# A nanobody against ribosomal protein bS16, substitution by substitution

## The starting design

The starting design is a nanobody that sits on the small ribosomal subunit protein bS16 mainly through its CDR2 and CDR3 loops.

Target sequence: MSLKIRLSRGGAKKNPHYRIVVADSRSPRDGRFIERVGTYHPLRPKDADDRVNLDLDRIRHWMERGANPTDRIKRFLVDAGVLPRPTKFGAVPASPAEPEDTAAEPTA

Starting nanobody: EVQLAESGGGLVEPGGSLRLSCAASGRTFKIVGMGWGRQAPGKQRELVATIYLLGETEYVDSVKGRFTISRDNAKNTVYLQMNSLKPEDTAVYYCNARWRLSGIKFEDSWGQGTQVTVSS

Modelled complex:
């Protein structure tokens, strides 16, 4: 079993809306997950207090138990001051990142 | 808001060791990282070591292998074990706490500092 912390599309289809969830990496396409640990609202202003919400206690709990955050979740954690920023060679923006996913679904 | 109290500084000979402690009080549940900075006379303050909420550590190159940061979460206390001290380590050492504001925003708080002097 491999646990991930990843984005999951929200239920309502009115605006892009994501849950941040802990899920088994093998979870079916139906989006089953173990726990919601945050939310992400990409259309809100970048400086809005509620654009990204993180339940840091629950995220810490699951990461201590082996859950791996996806790259997008890691970026949220870095921005929240919870993880170190990449060192000098990773800090420069400009690089086309491996095109993982802009909306970052789980595991792939 | 968070209050920080440093201790453990002093005078030590080159090659010696010191252990700094920093206890946090107040709204400690907002702390997402703690660390140490230092300011030598006539120089700007620089970060020396940080331990993040999830346990990762980061050090400035000049102290790697000599300094070790650790944390006791039950006491909200961070420690800096400084070994193999050199005269260029002489500085006022400040405890740093990174604490959460709102959303993913954070702010740094600094202690009053403790003097470390490495001299024969």
């Amino acid at each position: 079993m491999s646990l991930k912390i990843r984005l999951s599309r929200g239920g309502a289809k009115k605006n892009p809306h994501y849950r941040i969830v802990v899920a088994d990496s093998r979870s079916p396409r139906d989006g089953r997950f173990i726990e919601r640990v945050g939310t992400y609202h990409p259309l809100r202003p970048k400086d809005a207090d509620d654009r990204v919400n993180l339940d840091l206690d629950r995220i810490r709990h699951w990461m201590e138990r082996g859950a791996n955050p996806t790259d997008r979740i890691k970026r949220f954690l870095v921005d929240a001051g919870v993880l170190p920023r990449p060192t000098k060679f990773g800090a420069v923006p400009a690089s086309p990142a491996e095109p993982e996913d802009t909306a970052a679904e789980p595991t792939a | 808001e968070v209050q920080l109290a440093e201790s453990g500084g002093g005078l030590v000979e080159p090659g010696g060791s010191l252990r700094l402690s920093c206890a946090a009080s107040g709204r400690t549940f907002k702390i997402v990282g703690m660390g140490w900075g230092r300011q030598a006379p006539g120089k700007q303050r620089e970060l020396v070591a940080t331990i993040y909420l999830l346990g990762e550590t980061e050090y400035v190159d000049s102290v790697k292998g000599r300094f070790t940061i650790s944390r006791d979460n039950a006491k909200n206390t961070v420690y800096l074990q400084m070994n193999s001290l050199k005269p260029e380590d002489t500085a006022v050492y400040y405890c740093n706490a990174r604490w959460r504001l709102s959303g993913i925003k954070f702010e740094d708080s600094w202690g009053q500092g403790t003097q470390v002097t490495v001299s024969s």

Numbering runs sequentially along each chain, with no antibody scheme. The structures and binding changes described here are a computational model's predictions, not observations.

In CDR2, the binder's Tyr52, Leu53 and Leu54 cover the target's Val82–Pro84 loop and a helix bearing Leu56, Arg60 and Met63. The binder's Val32, in CDR1, meets target Gly81 and Val82. CDR3 stretches from target Asp49 across strand residues Val52 and Leu54 to Asp79, Ala80 and Gly81. Both chains have a Leu54, so watch whose is meant.

## E58Q/G103Y

What happens if CDR2 loses a charge and CDR3 gains a ring? With E58Q/G103Y, the variant ranks better and becomes the current lead.

Gly103 only grazed the target. Tyr103 lies against target Val52, Leu54, Phe76, Asp79 and Ala80, and hydrogen-bonds to the Phe76 backbone. Gln58 keeps the contact with target Pro84 and adds Phe89. Elsewhere, the binder's Leu54 gains a backbone hydrogen bond with target Val82, while Leu53, Arg98 and Arg100 give up some interactions. Filling a largely nonpolar patch plausibly helps, but the two substitutions cannot be credited separately.

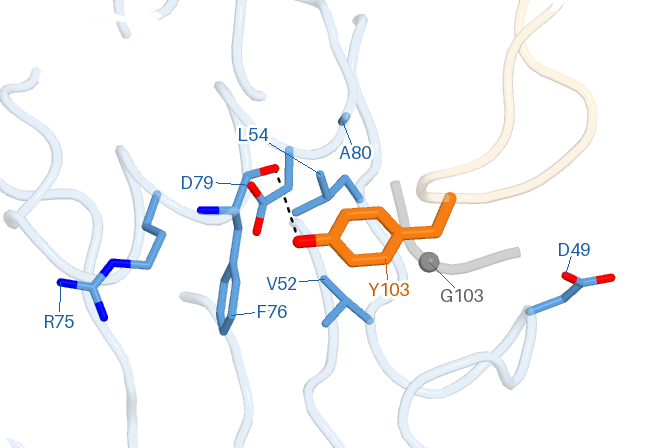
G103Y near target Val52, Leu54, Phe76 and Asp79, with the old side chain gray, the new one orange and target residues blue. Throughout, dashed lines are the polar contacts of just the one model drawn; only those that persist from model to model count as bonds in the text.

## K105R

Does it matter which positive residue sits at CDR3 position 105? K105R ranks about the same, and the lead stands. Neither lysine nor arginine holds a steady contact here, so the swap probably has little to act on.

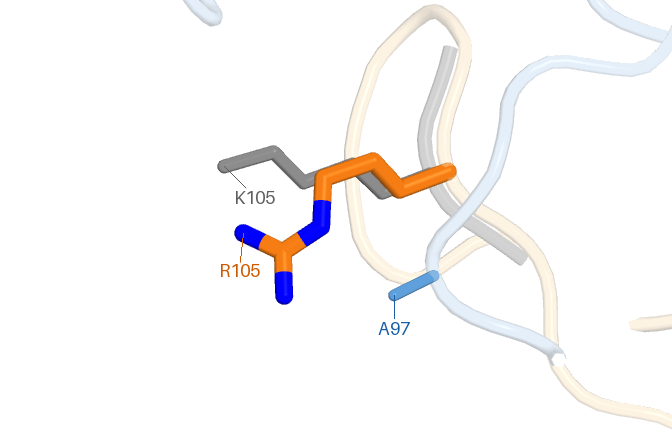
K105R and target Ala97, with the old binder laid onto the new pose.

## R98Y

What about a ring near the start of CDR3? R98Y is expected to hurt and is set aside. Arg98 has no persistent partner in the lead, whereas Tyr98 reaches target Pro96. Meanwhile the binder's Ile104 leaves target Asp79. These contacts do not clearly explain the result.

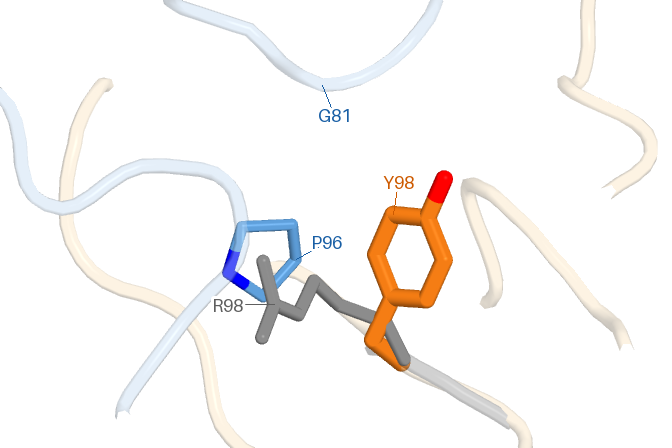
R98Y with target Gly81 and Pro96, the old binder superimposed on the new pose.

## I104N

Can CDR3 position 104 turn polar? With I104N the modelled interaction gets stronger, and this variant becomes the current lead. Ile104 rested against target Asp79, which Asn104 only brushes. No new contact accounts for the gain, though an amide may suit an acidic neighbor better than a hydrocarbon does.

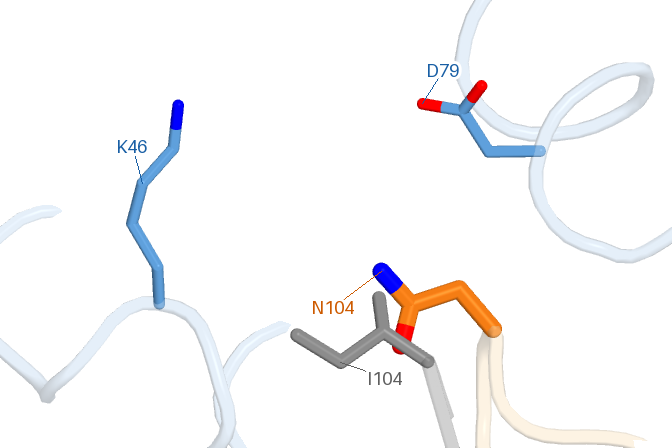
I104N beside target Lys46 and Asp79.

## Y52N/Q58S

How does CDR2 take two smaller polar residues? Y52N/Q58S ranks far worse and is dropped. Tyr52 covered target Val82, Leu83 and Pro84, while Gln58 by now only skimmed Pro84 and Arg85. The variant cannot be placed reliably, so its contacts are unknown. Losing the ring is the likelier cause, but that is an inference from a paired change.

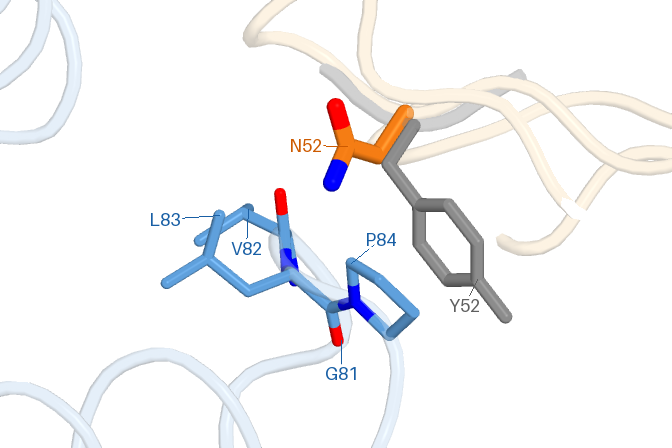
Y52N with target Val82, Leu83 and Pro84, the variant laid onto the earlier design's pose.

## V32K/Y52F

Suppose CDR1 gains a charge while Tyr52 loses its hydroxyl: what follows? V32K/Y52F makes the modelled interaction much weaker, so the lead stays. Phe52 retains the tyrosine's partners. Lys32 keeps target Val82 but trades Gly81 for Leu56, bringing a charged side chain among nonpolar ones. That could be costly, although this variant alone cannot assign the blame.

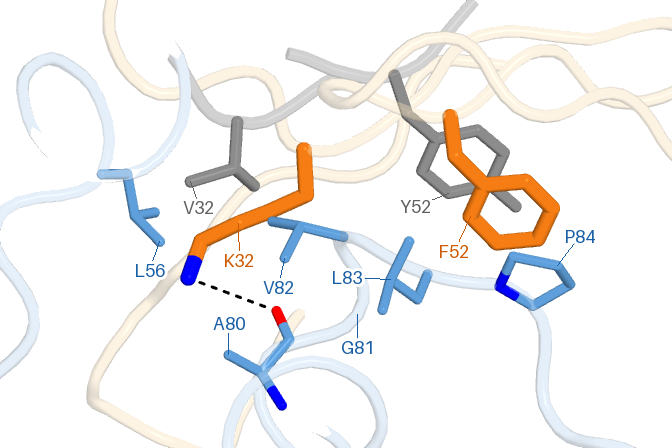
V32K/Y52F with target Leu56, Gly81, Val82, Leu83 and Pro84.

## Y52W

How does a larger ring fare at position 52? Y52W ranks far worse and is not kept. Tryptophan still meets target Val82, Leu83 and Pro84, but the pose shifts. The bulkier ring may fit only by displacing the binder.

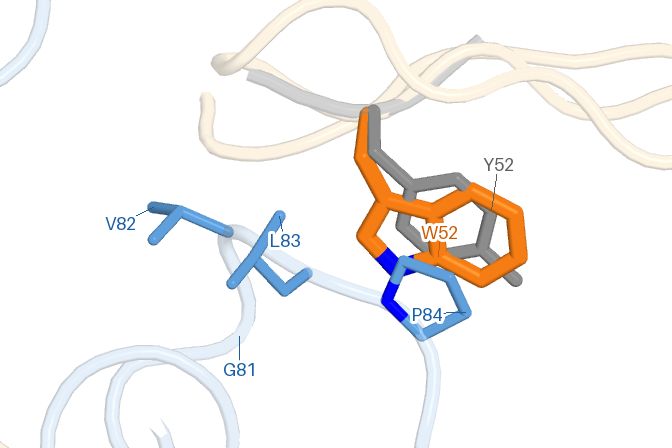
Y52W against target Val82, Leu83 and Pro84, the old binder overlaid on the new pose.

## L54N

Can an amide of similar size replace the binder's Leu54 in CDR2? L54N is expected to hurt badly and is discarded. The leucine nestles among target Arg60, Met63, Leu77, Val82 and Leu83, with its backbone bonded to Val82. With asparagine, no dependable pose emerges. This mostly greasy pocket probably cannot compensate an amide for the water it would shed.

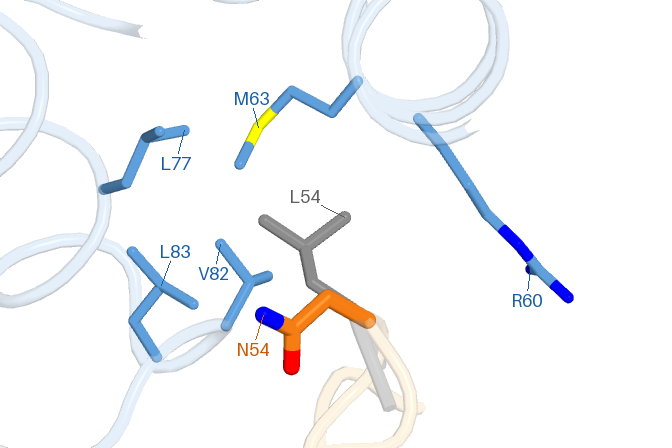
L54N near target Met63, Leu77, Val82 and Leu83, the variant placed on the earlier design's pose.

## V32M/S102R

What do longer side chains in CDR1 and CDR3 bring? V32M/S102R ranks worse, leaving the lead unchanged. Met32 adds target Leu56 to the valine's Gly81 and Val82. Arg102 loses the serine's hydrogen bond to target Asp49 and hardly reaches that residue, despite their opposite charges. The binder's Tyr103 also loses target Leu54. Either substitution could be responsible.

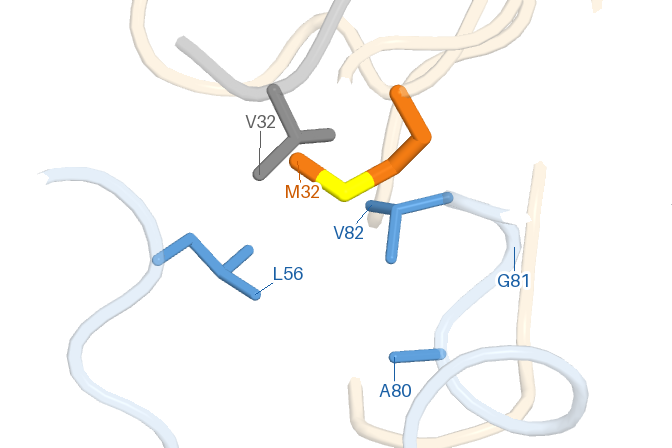
V32M with target Leu56, Gly81 and Val82.

## Y52F

What does Y52F do alone? It is expected to make little difference, and the lead keeps tyrosine. Although the pose shifts, phenylalanine covers the same target Val82, Leu83 and Pro84. The ring thus seems to matter more than the hydroxyl, which points to Lys32 as the main problem in V32K/Y52F.

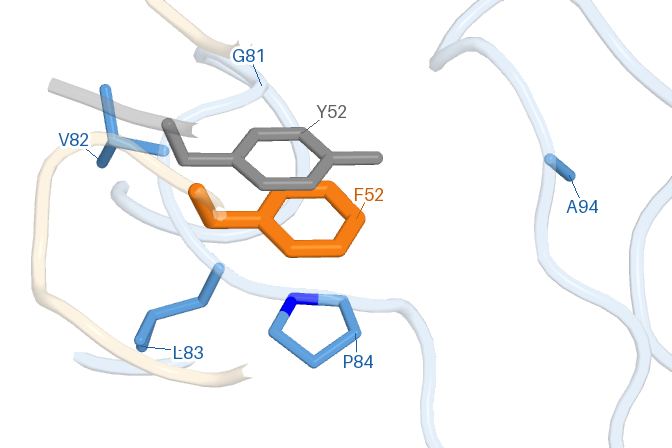
Y52F against target Val82, Leu83 and Pro84.

## R100L

Could leucine serve at CDR3 position 100? The modelled interaction gets weaker with R100L, so arginine stays. Arg100 lies along target Leu56, whereas leucine meets Ala80 instead, and the binder's Tyr103 loses its hydrogen bond to target Phe76. Arginine's long, flexible chain may let the neighboring residues seat properly.

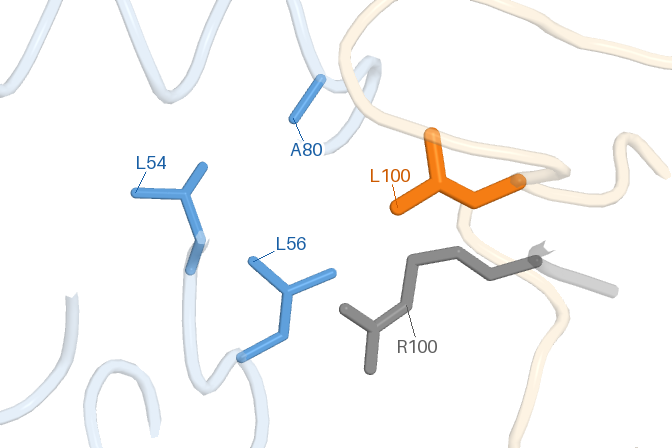
R100L with target Leu54, Leu56 and Ala80.

## L54V/F106L

What if two of the binder's hydrophobic residues shrink but stay hydrophobic? L54V/F106L ranks far worse and goes no further. Val54 keeps target Arg60, Met63 and Leu83 but loses Leu77 and Val82, backbone bond included. In CDR3, Leu106 keeps target Ala80 but loses Gly81, and the Tyr103 bond to target Phe76 disappears. Both sites look underfilled, though their shares of the loss are unknown.

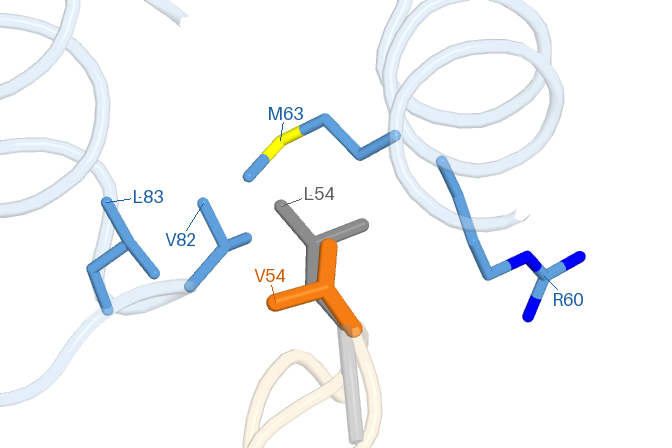
L54V with target Arg60, Met63, Val82 and Leu83, the old binder set onto the new pose.

## L53G

Does CDR2 position 53 need a side chain? L53G greatly weakens the modelled interaction and is rejected. The leucine's contacts with target Leu56 and Val82 vanish, and the pose shifts. Gly53 makes a backbone hydrogen bond to target Arg60, apparently too little to offset the lost packing and a floppier loop.

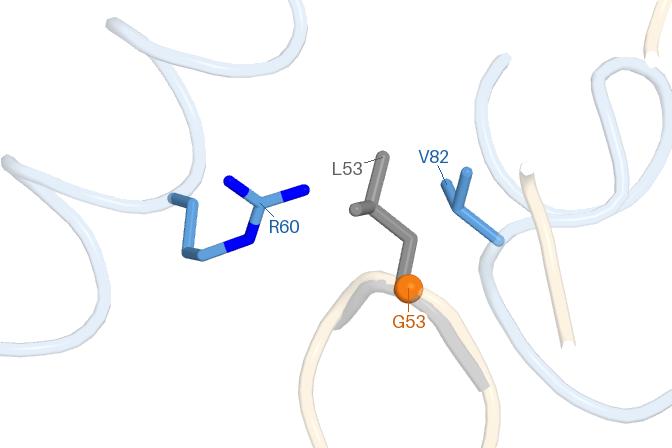
L53G near target Arg60 and Val82, the old binder laid onto the new pose.

## S102V

How does valine compare with serine at position 102? S102V ranks worse, and serine remains. Valine still touches target Asp49 but cannot hydrogen-bond with its side chain, and the Tyr103 bond to target Phe76 goes too. Together with the arginine variant, this suggests that a short donor suits the site.

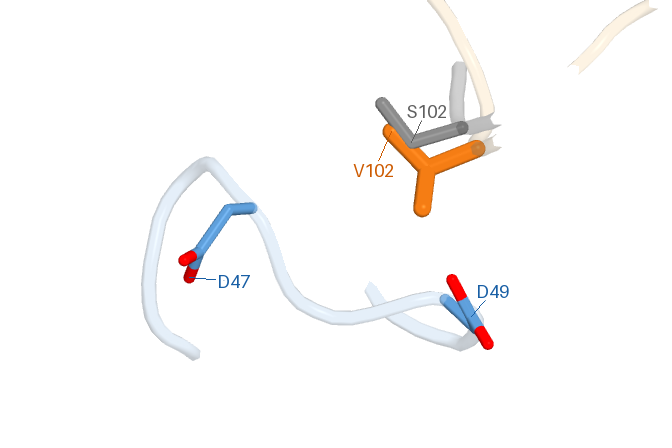
S102V beside target Asp47 and Asp49, the old binder overlaid on the new pose.

## R100Y

And an aromatic residue at position 100? R100Y is expected to hurt greatly and is not carried forward. Tyr100 touches both target Leu56 and Ala80, and Gln58 settles against target Pro84. However, the binder's Leu53 loses target Leu56, and its Leu54 loses target Leu77 and the backbone bond to Val82. As with leucine, reaching Ala80 seems to come at the expense of other contacts.

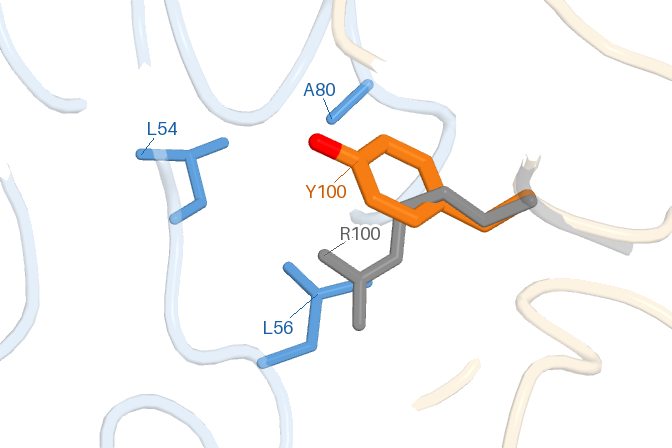
R100Y with target Leu54, Leu56 and Ala80, the old binder superimposed on the new pose.

## F106S

Is a small polar residue enough at position 106? F106S ranks worse, so the lead holds. Phe106 covered target Ala80 and Gly81, while serine finds no lasting partner and the pose moves. Such small target residues probably offer a flat surface that suits a broad ring.

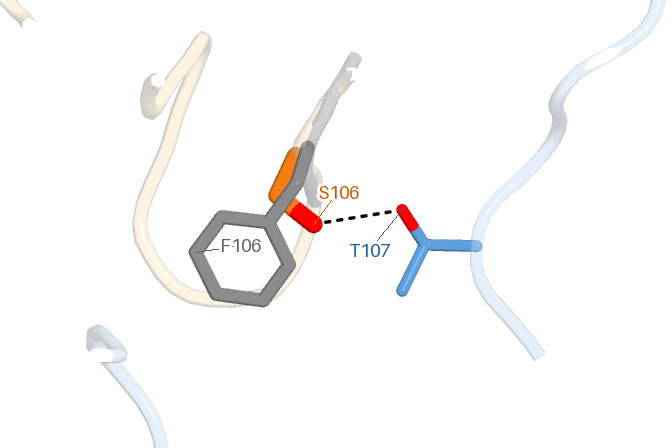
F106S and target Thr107, the old binder laid onto the new pose.

## L53F

What does a ring do at position 53? L53F strengthens the modelled interaction and becomes the current lead. Phenylalanine keeps target Leu56 and Val82, adds Asp57 and Arg60, and makes a backbone hydrogen bond to Arg60. Gln58 also rests against target Pro84. Glycine made a backbone bond to Arg60 too, so the gain more likely comes from wider coverage of the helix.

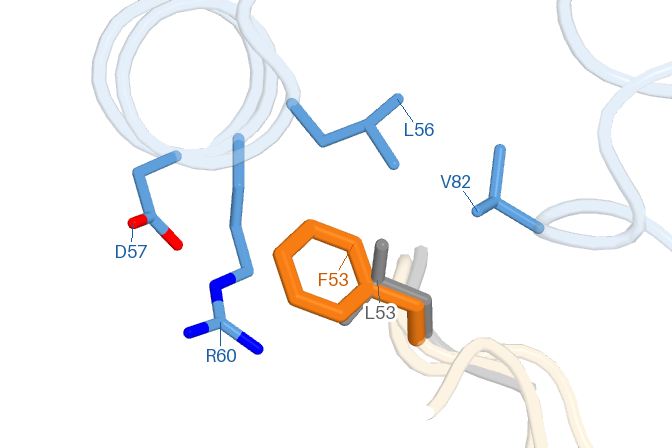
L53F with target Leu56, Asp57, Arg60 and Val82, the old binder overlaid on the new pose.

## The resulting design

The best design overall carries L53F/E58Q/G103Y/I104N and ranks far better than the start, with moderate confidence in its predicted interface. In it, Tyr103 also hydrogen-bonds to target Asp79, and framework residues Leu47 and Val60 join Thr50 and Gln58 around target Phe89.

Final nanobody: EVQLAESGGGLVEPGGSLRLSCAASGRTFKIVGMGWGRQAPGKQRELVATIYFLGETQYVDSVKGRFTISRDNAKNTVYLQMNSLKPEDTAVYYCNARWRLSYNKFEDSWGQGTQVTVSS

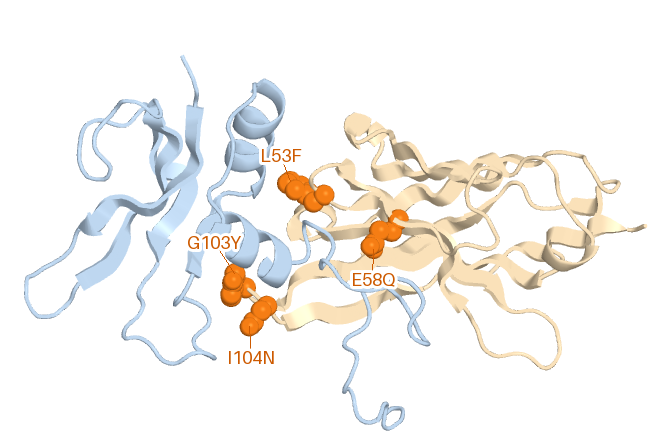
The final complex, with the target pale blue, the binder pale orange and side chains that differ from the start as orange spheres.

## What does bS16 want from a binder?

The predictions favor a closely fitted hydrophobic CDR2: tyrosine or phenylalanine at 52 over the target's Val82–Pro84 loop, phenylalanine at 53 along the helix, and leucine at 54 in the pocket by target Met63 and Leu77.

In CDR3, they favor arginine at 100, serine at 102 for target Asp49, asparagine over isoleucine at 104, and phenylalanine at 106. Tyr103 makes extensive contacts, though its benefit is seen only together with Gln58.

They argue against tryptophan at 52, glycine at 53, a polar or probably a shorter residue at 54, tyrosine at 98 and, by inference, lysine at 32. An added contact is expected to be of little use if it unseats the ones around it.